Interviewer: The target is a RelE/ParE family toxin from a type II toxin-antitoxin system of Phenylobacterium sp., possibly just one domain. Its sequence is: MKVIWASSARDDVNSIVLHIAEDNVDAALRMGDRIESAVGRLDSISLRTRRGRVDGTRELVVTGTPYVVVLAITDDVVGVVRVLHGAQAWPPQGS

The starting binder is a nanobody, numbered sequentially rather than by an antibody scheme: QVQLQESGGGLVQAGGSLRLSCAASGGTSNILRMAWFRQAPGKAREFAAGITIKKGKTDYEDSVKGRFTISRDNAKNTMYLQMNSLKPEDTAVYYCAAIVASPSSSTGLVRMEAYWGKGTQVTVSS

Co-folded model of the target and the binder:
């Protein structure tokens, strides 16, 4: 399966990494690597996701971090939609 | 590209003081951290002091802690290293380094790259 990062998910990760880097650049690098690696391992271990809060999505908890990756999985593609802090509201409230 | 220019190196007697400067130019808005490294003859380059740009958080290698002070002037994009109580063991070429954030061409995720100055010689005589 191919992993594709939506622009929203790239923005989420980049915001996380840049925020951590304000205090500790090495920690920021390690966190970025952990998130990317957790997603990259999905090709090998599909049991690490759960049904997402939004219909048609799955969620991956990044072990040892407060972050959750929101996934949209189709036939041959794993789409990375968002990367959220576990305390963040999801989905966004429209009504 | 970020360009780094060191200055302030020279010859000083043991117990003396020296202030190094590193001026950054080019895409400086993406610099996350600046640091000083040093390399004594025949030795590996080693970290001496670093500072994060937004919060100004500093860190030091143990052998310089209490003697060296890193600081930054935000308006001038210039980092300083105040070196006090200098010892002959501090003799080295001092390099300015900047860690810069840029998006990866393949993923668009942030990657971090190091940029280096040409170095400035510090010689501490006994």
């Amino acid at each position: 399966m191919k992993v594709i990062w939506a622009s929203s998910a790239r923005d989420d990760v980049n915001s996380i990494v840049l925020h951590i880097a304000e205090d500790n650049v090495d920690a920021a690098l390690r966190m970025g690597d952990r998130i990317e690696s957790a997603v990259g391992r999905l090709d090998s271990i599909s049991l690490r996701t759960r049904r997402g809060r939004v219909d048609g999505t799955r969620e991956l908890v990044v072990t040892g971090t407060p972050y959750v990756v929101v996934l949209a999985i189709t036939d041959d593609v794993v789409g990375v939609v968002r990367v959220l802090h576990g305390a963040q509201a999801w989905p966004p409230q429209g009504s | 590209q970020v360009q780094l220019q060191e200055s302030g190196g020279g010859l000083v007697q043991a117990g003396g003081s020296l202030r190094l400067s590193c001026a950054a130019s080019g895409g400086t808005s993406n610099i996350l951290r600046m640091a000083w490294f040093r390399q004594a003859p025949g030795k590996a380059r080693e970290f001496a002091a670093g500072i994060t740009i937004k919060k100004g958080k500093t860190d030091y290698e143990d052998s310089v802690k209490g003697r060296f002070t890193i600081s930054r002037d935000n308006a001038k994009n210039t980092m300083y290293l105040q070196m006090n109580s200098l010892k002959p063991e501090d003799t080295a070429v001092y390099y300015c380094a900047a860690i810069v954030a840029s998006p990866s061409s393949s993923t668009g995720l942030v990657r971090m790259e190091a940029y280096w100055g040409k170095g400035t010689q510090v010689t501490v005589s006994s």

What is the site like?

Designer: It is mostly helical, with one strand residue alongside. All structures and binding changes here are computed, not measured. The starting nanobody, our first parent, has no reliable pose.

Interviewer: Which way does binding move with L to I at position 32, in CDR1, and L to R at position 109, in CDR3?

Designer: Downward, by prediction, so the parent stays. Neither design docks convincingly, which leaves the comparison uncertain and no contacts to explain it.

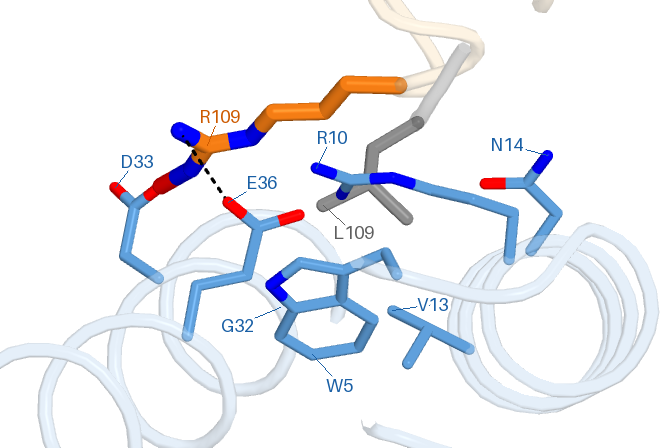
Binder edit L to R at position 109 near target W5, R10, V13 and E36, with the old side chain gray, the new orange and target residues blue. In every panel, a dashed line is a polar contact in that particular model; a bond that most other predictions lack is treated as absent in the text.

Interviewer: Do L to Y at position 32 and L to F at position 109 improve affinity?

Designer: Yes, predicted affinity rises greatly, and this becomes the parent. A credible pose appears: binder Y32 rests against target L18, A21 and E22, and binder F109 against target W5, R10, V13 and E36. Broad rings plausibly suit these patches, since even charged residues offer nonpolar stems. The two edits share the credit.

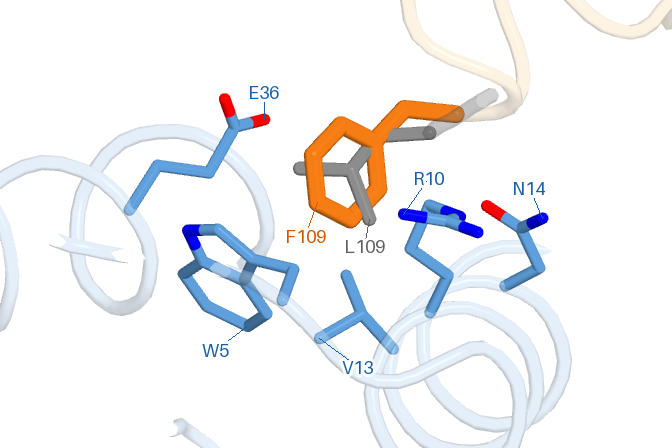
L to F at position 109, with target W5, R10, V13 and E36.

Interviewer: What do Y to F at position 32 and T to S at position 52 do to engagement?

Designer: It probably becomes much weaker, and the pose is no longer dependable. Binder Y32 loses its hydroxyl, and T52, a CDR2 residue grazing target E22 and D23, loses a methyl. Either small deletion could be responsible. The parent stays.

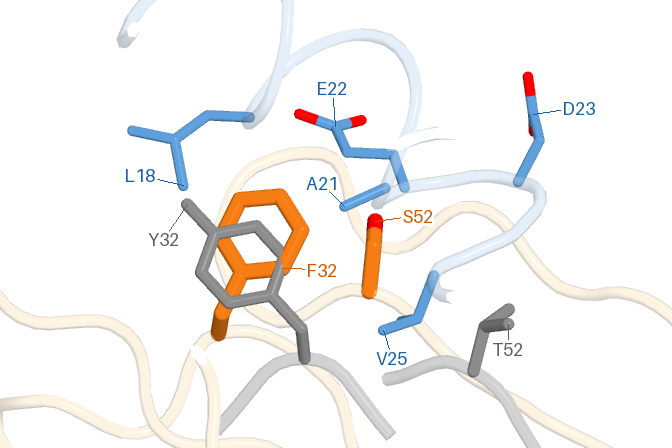
Y to F at position 32 and T to S at position 52, with target L18, A21, E22 and D23.

Interviewer: Would F to W at position 109 and V to T at position 110 destabilise the complex?

Designer: Yes, likely severely, with no trustworthy pose left, so both are dropped. Tryptophan may be too bulky for the patch binder F109 occupies. Binder V110 lies against target N14 and L18, where threonine's hydroxyl may be a poor substitute for a methyl.

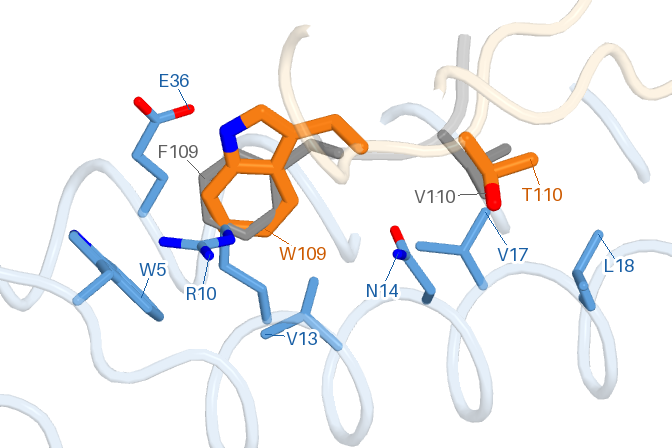
F to W at position 109 and V to T at position 110, with target W5, R10, N14 and L18.

Interviewer: Is P to R at position 103 worth synthesizing for tighter binding?

Designer: Likely yes: predicted binding improves, making this the parent. Neither residue touches the target consistently here, so contacts don't explain the gain. Added positive charge or a freer CDR3 backbone might help.

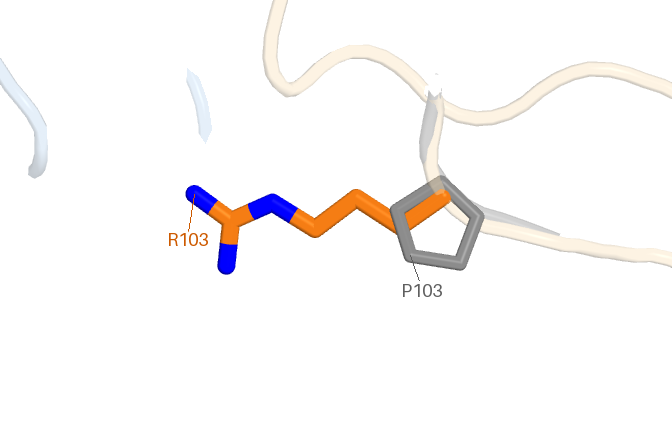
P to R at position 103, with no target residue close enough to draw.

Interviewer: How does binding respond to Y to L at position 32 and F to L at position 109?

Designer: It is predicted to deteriorate sharply, so the rings stay. Binder L32 keeps only target L18, and binder L109 no longer reaches target W5. A new contact from binder R33 to target V25 apparently cannot replace that coverage.

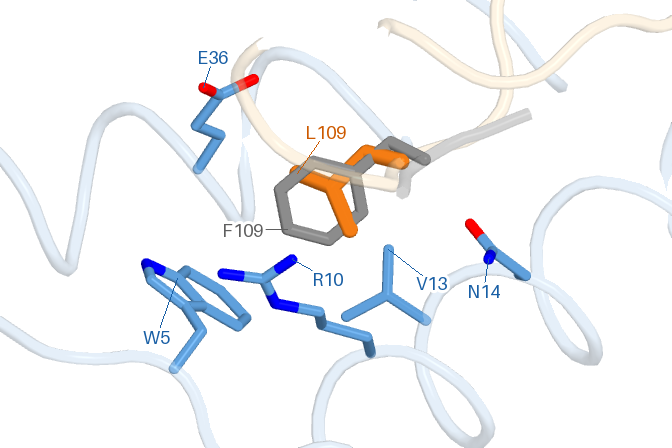
F to L at position 109, with target W5, R10, V13 and E36.

Interviewer: Is affinity higher with I to R at position 99 and A to L at position 101?

Designer: Yes, computed affinity improves, and both edits carry forward. The old CDR3 residues only brushed the target. Now binder R99 leans on target V25 and forms a salt bridge with target D26, while binder L101 covers target L18 and V25. Longer side chains seem to close a gap. Binder K55 also gains a bridge to target D23 and binder V110 reaches target V17, though binder M112 leaves V25.

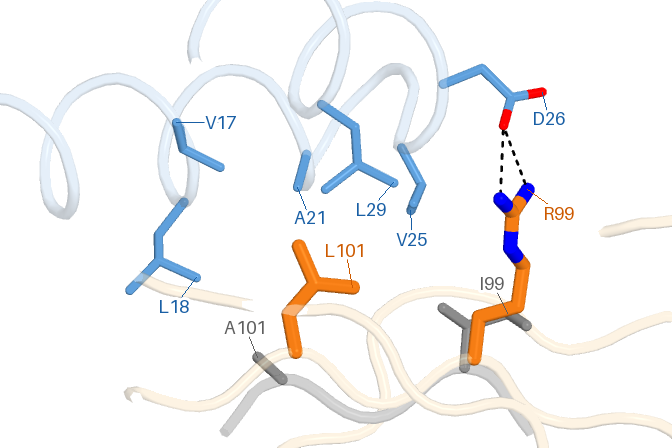
I to R at position 99 and A to L at position 101, with target L18, V25 and D26.

Interviewer: What follows for engagement from K to S at position 54 and M to L at position 112?

Designer: Probably a large loss, so the parent stands. Binder S54 hydrogen-bonds to target H19 and the E22 residue, the latter through backbone, but lysine's salt bridge to E22 is gone. Binder L112 contacts target V25 instead of L29. Meanwhile binder R99 and L101 lose V25, and R99 loses its bridge, so the damage seems to spread.

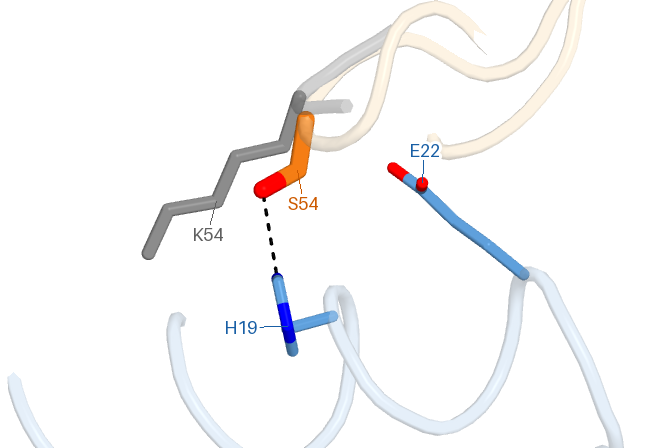
K to S at position 54, the old binder laid onto the new pose, with target H19 and E22.

Interviewer: Would you expect G to Y at position 108 to unsettle the complex?

Designer: Yes, likely a great deal, and it is discarded. Binder G108 makes a backbone hydrogen bond to target N14, whereas the variant has no convincing pose. This stretch of CDR3 may need glycine's small size or flexibility.

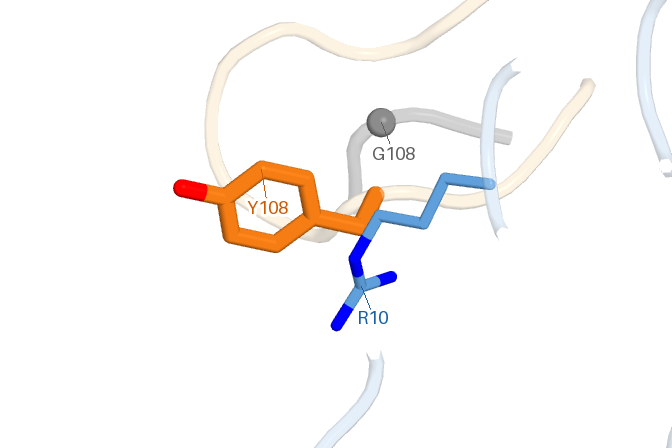
G to Y at position 108, laid onto the parent's pose, with target R10.

Interviewer: Should I make Y to L at position 32 with K to S at position 55?

Designer: No, it probably binds far worse, and its placement becomes uncertain. The pair removes the ring lying on target L18, A21 and E22, and the lysine that bridges to target D23. Either loss could matter; we keep the parent.

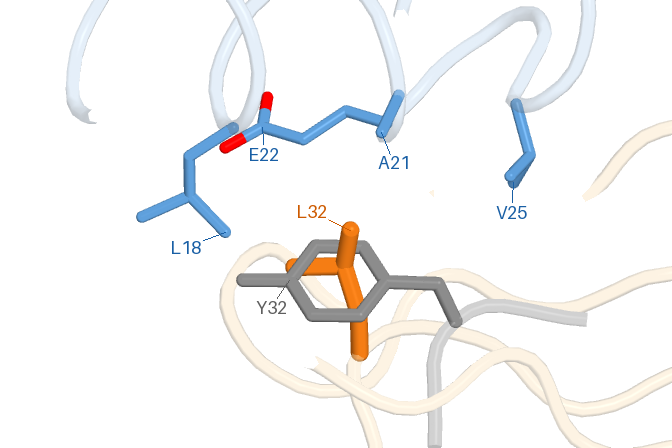
Y to L at position 32, with target L18, A21 and E22.

Interviewer: In which direction do L to A at position 101 and M to F at position 112 take binding?

Designer: Neither: predicted binding is about level, and the parent remains. Binder A101 gives up target V25 and only skims L18, while binder F112 adds target A21 and V25 to methionine's L29 contact. The larger residue may offset the smaller.

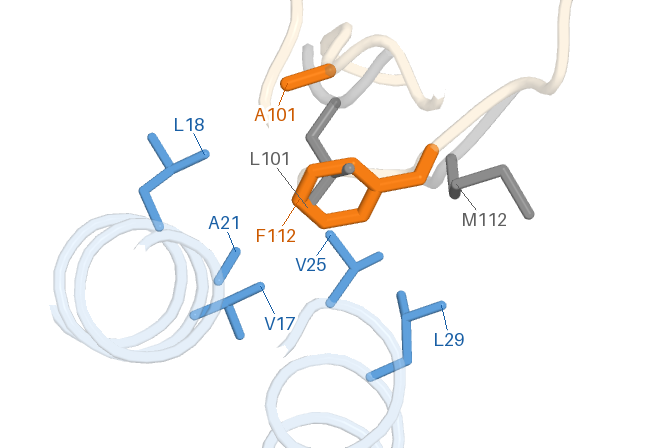
L to A at position 101 and M to F at position 112, with target L18, A21, V25 and L29.

Interviewer: Does affinity benefit from T to S at position 107 with M to F at position 112?

Designer: No, predicted affinity drops, and neither is kept. Binder F112 makes the same three contacts, but binder S107 lacks threonine's backbone hydrogen bond to target R10. Binder L101 loses target V25, and binder R103 loses a salt bridge it makes with target D11 in this parent. Extra contacts at one position need not help the whole.

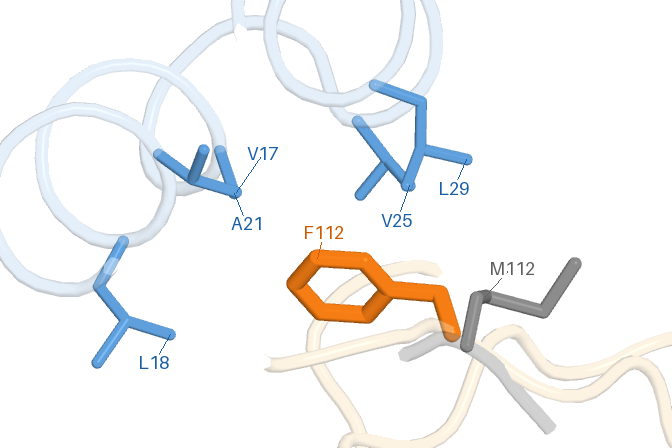
M to F at position 112, with target A21, V25 and L29.

Interviewer: How does engagement fare with R to F at position 103 and F to L at position 109?

Designer: It is probably far weaker, without a reliable pose, so the parent holds. Phenylalanine cannot pair with target D11's charge, and binder L109 fell short of target W5 earlier. Both may contribute.

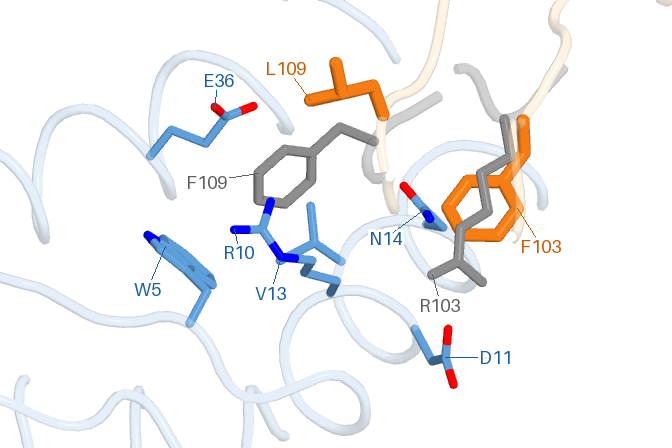
R to F at position 103 and F to L at position 109, laid onto the parent's pose, with target W5, R10 and D11.

Interviewer: Do K to M at position 54 and V to S at position 110 destabilise the complex?

Designer: Yes, likely strongly, and both are rejected. Binder M54 touches target L18, H19 and E22 but cannot form a salt bridge. Binder S110 loses valine's hold on target N14, V17 and L18. The pose shifts, and binder R99 parts from target V25 and D26.

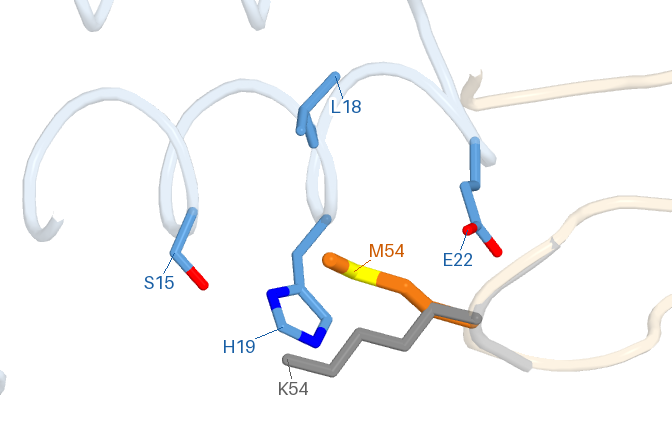
K to M at position 54, the old binder laid onto the new pose, with target L18, H19 and E22.

Interviewer: Is the design with R to M at position 99 and V to N at position 110 worth making?

Designer: No, it is expected to bind much worse than the parent, which stays. Binder M99 makes no lasting contact, forfeiting target V25 and D26. Binder N110 adds a hydrogen bond to target N14's backbone but abandons V17 and L18, which suggests nonpolar packing matters more there.

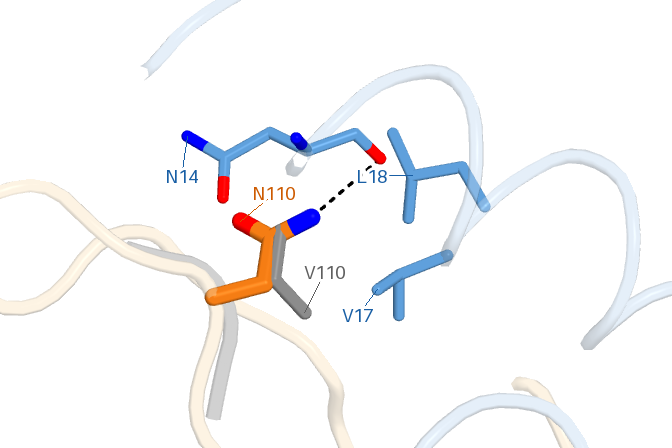
V to N at position 110, with target N14, V17 and L18.

Interviewer: Where does G to N at position 108 send binding?

Designer: Steeply downward in the prediction, so glycine stays. The backbone hydrogen bond to target N14 survives, so contacts don't explain it. With tyrosine failing too, the loop may tolerate side chains poorly here.

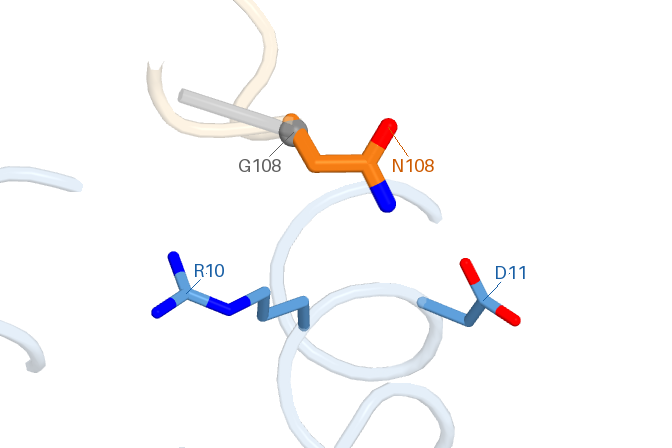
G to N at position 108, with target R10 and D11.

Interviewer: Which design is best overall?

Designer: The one carrying binder Y32, R99, L101, R103 and F109. It is predicted to bind far better than the start, with a confidently modelled interface: QVQLQESGGGLVQAGGSLRLSCAASGGTSNIYRMAWFRQAPGKAREFAAGITIKKGKTDYEDSVKGRFTISRDNAKNTMYLQMNSLKPEDTAVYYCAARVLSRSSSTGFVRMEAYWGKGTQVTVSS

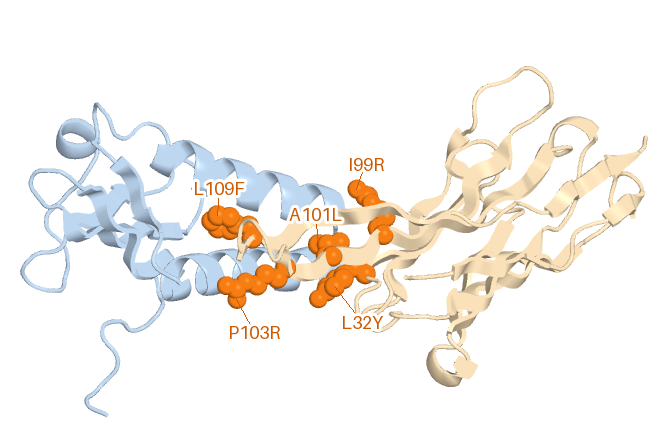
The final complex, target pale blue and binder pale orange, with side chains that differ from the start as orange spheres.

Interviewer: What does this target want from a binder?

Designer: The predictions favor aromatic rings at two positions: binder Y32 over target L18, A21 and E22, and binder F109 over target W5, R10, V13 and E36. They favor nonpolar binder L101, V110 and M112 along target V17, L18, V25 and L29. Positive binder K54, K55, R99 and R103 meet target E22, D23, D26 and D11 respectively, while binder T107, G108 and V110 supply backbone hydrogen bonds to target R10 and N14.

They disfavor replacing either ring, removing those charges, making position 110 polar or adding a side chain at 108. Most edits come in pairs, so these individual preferences are largely inferred.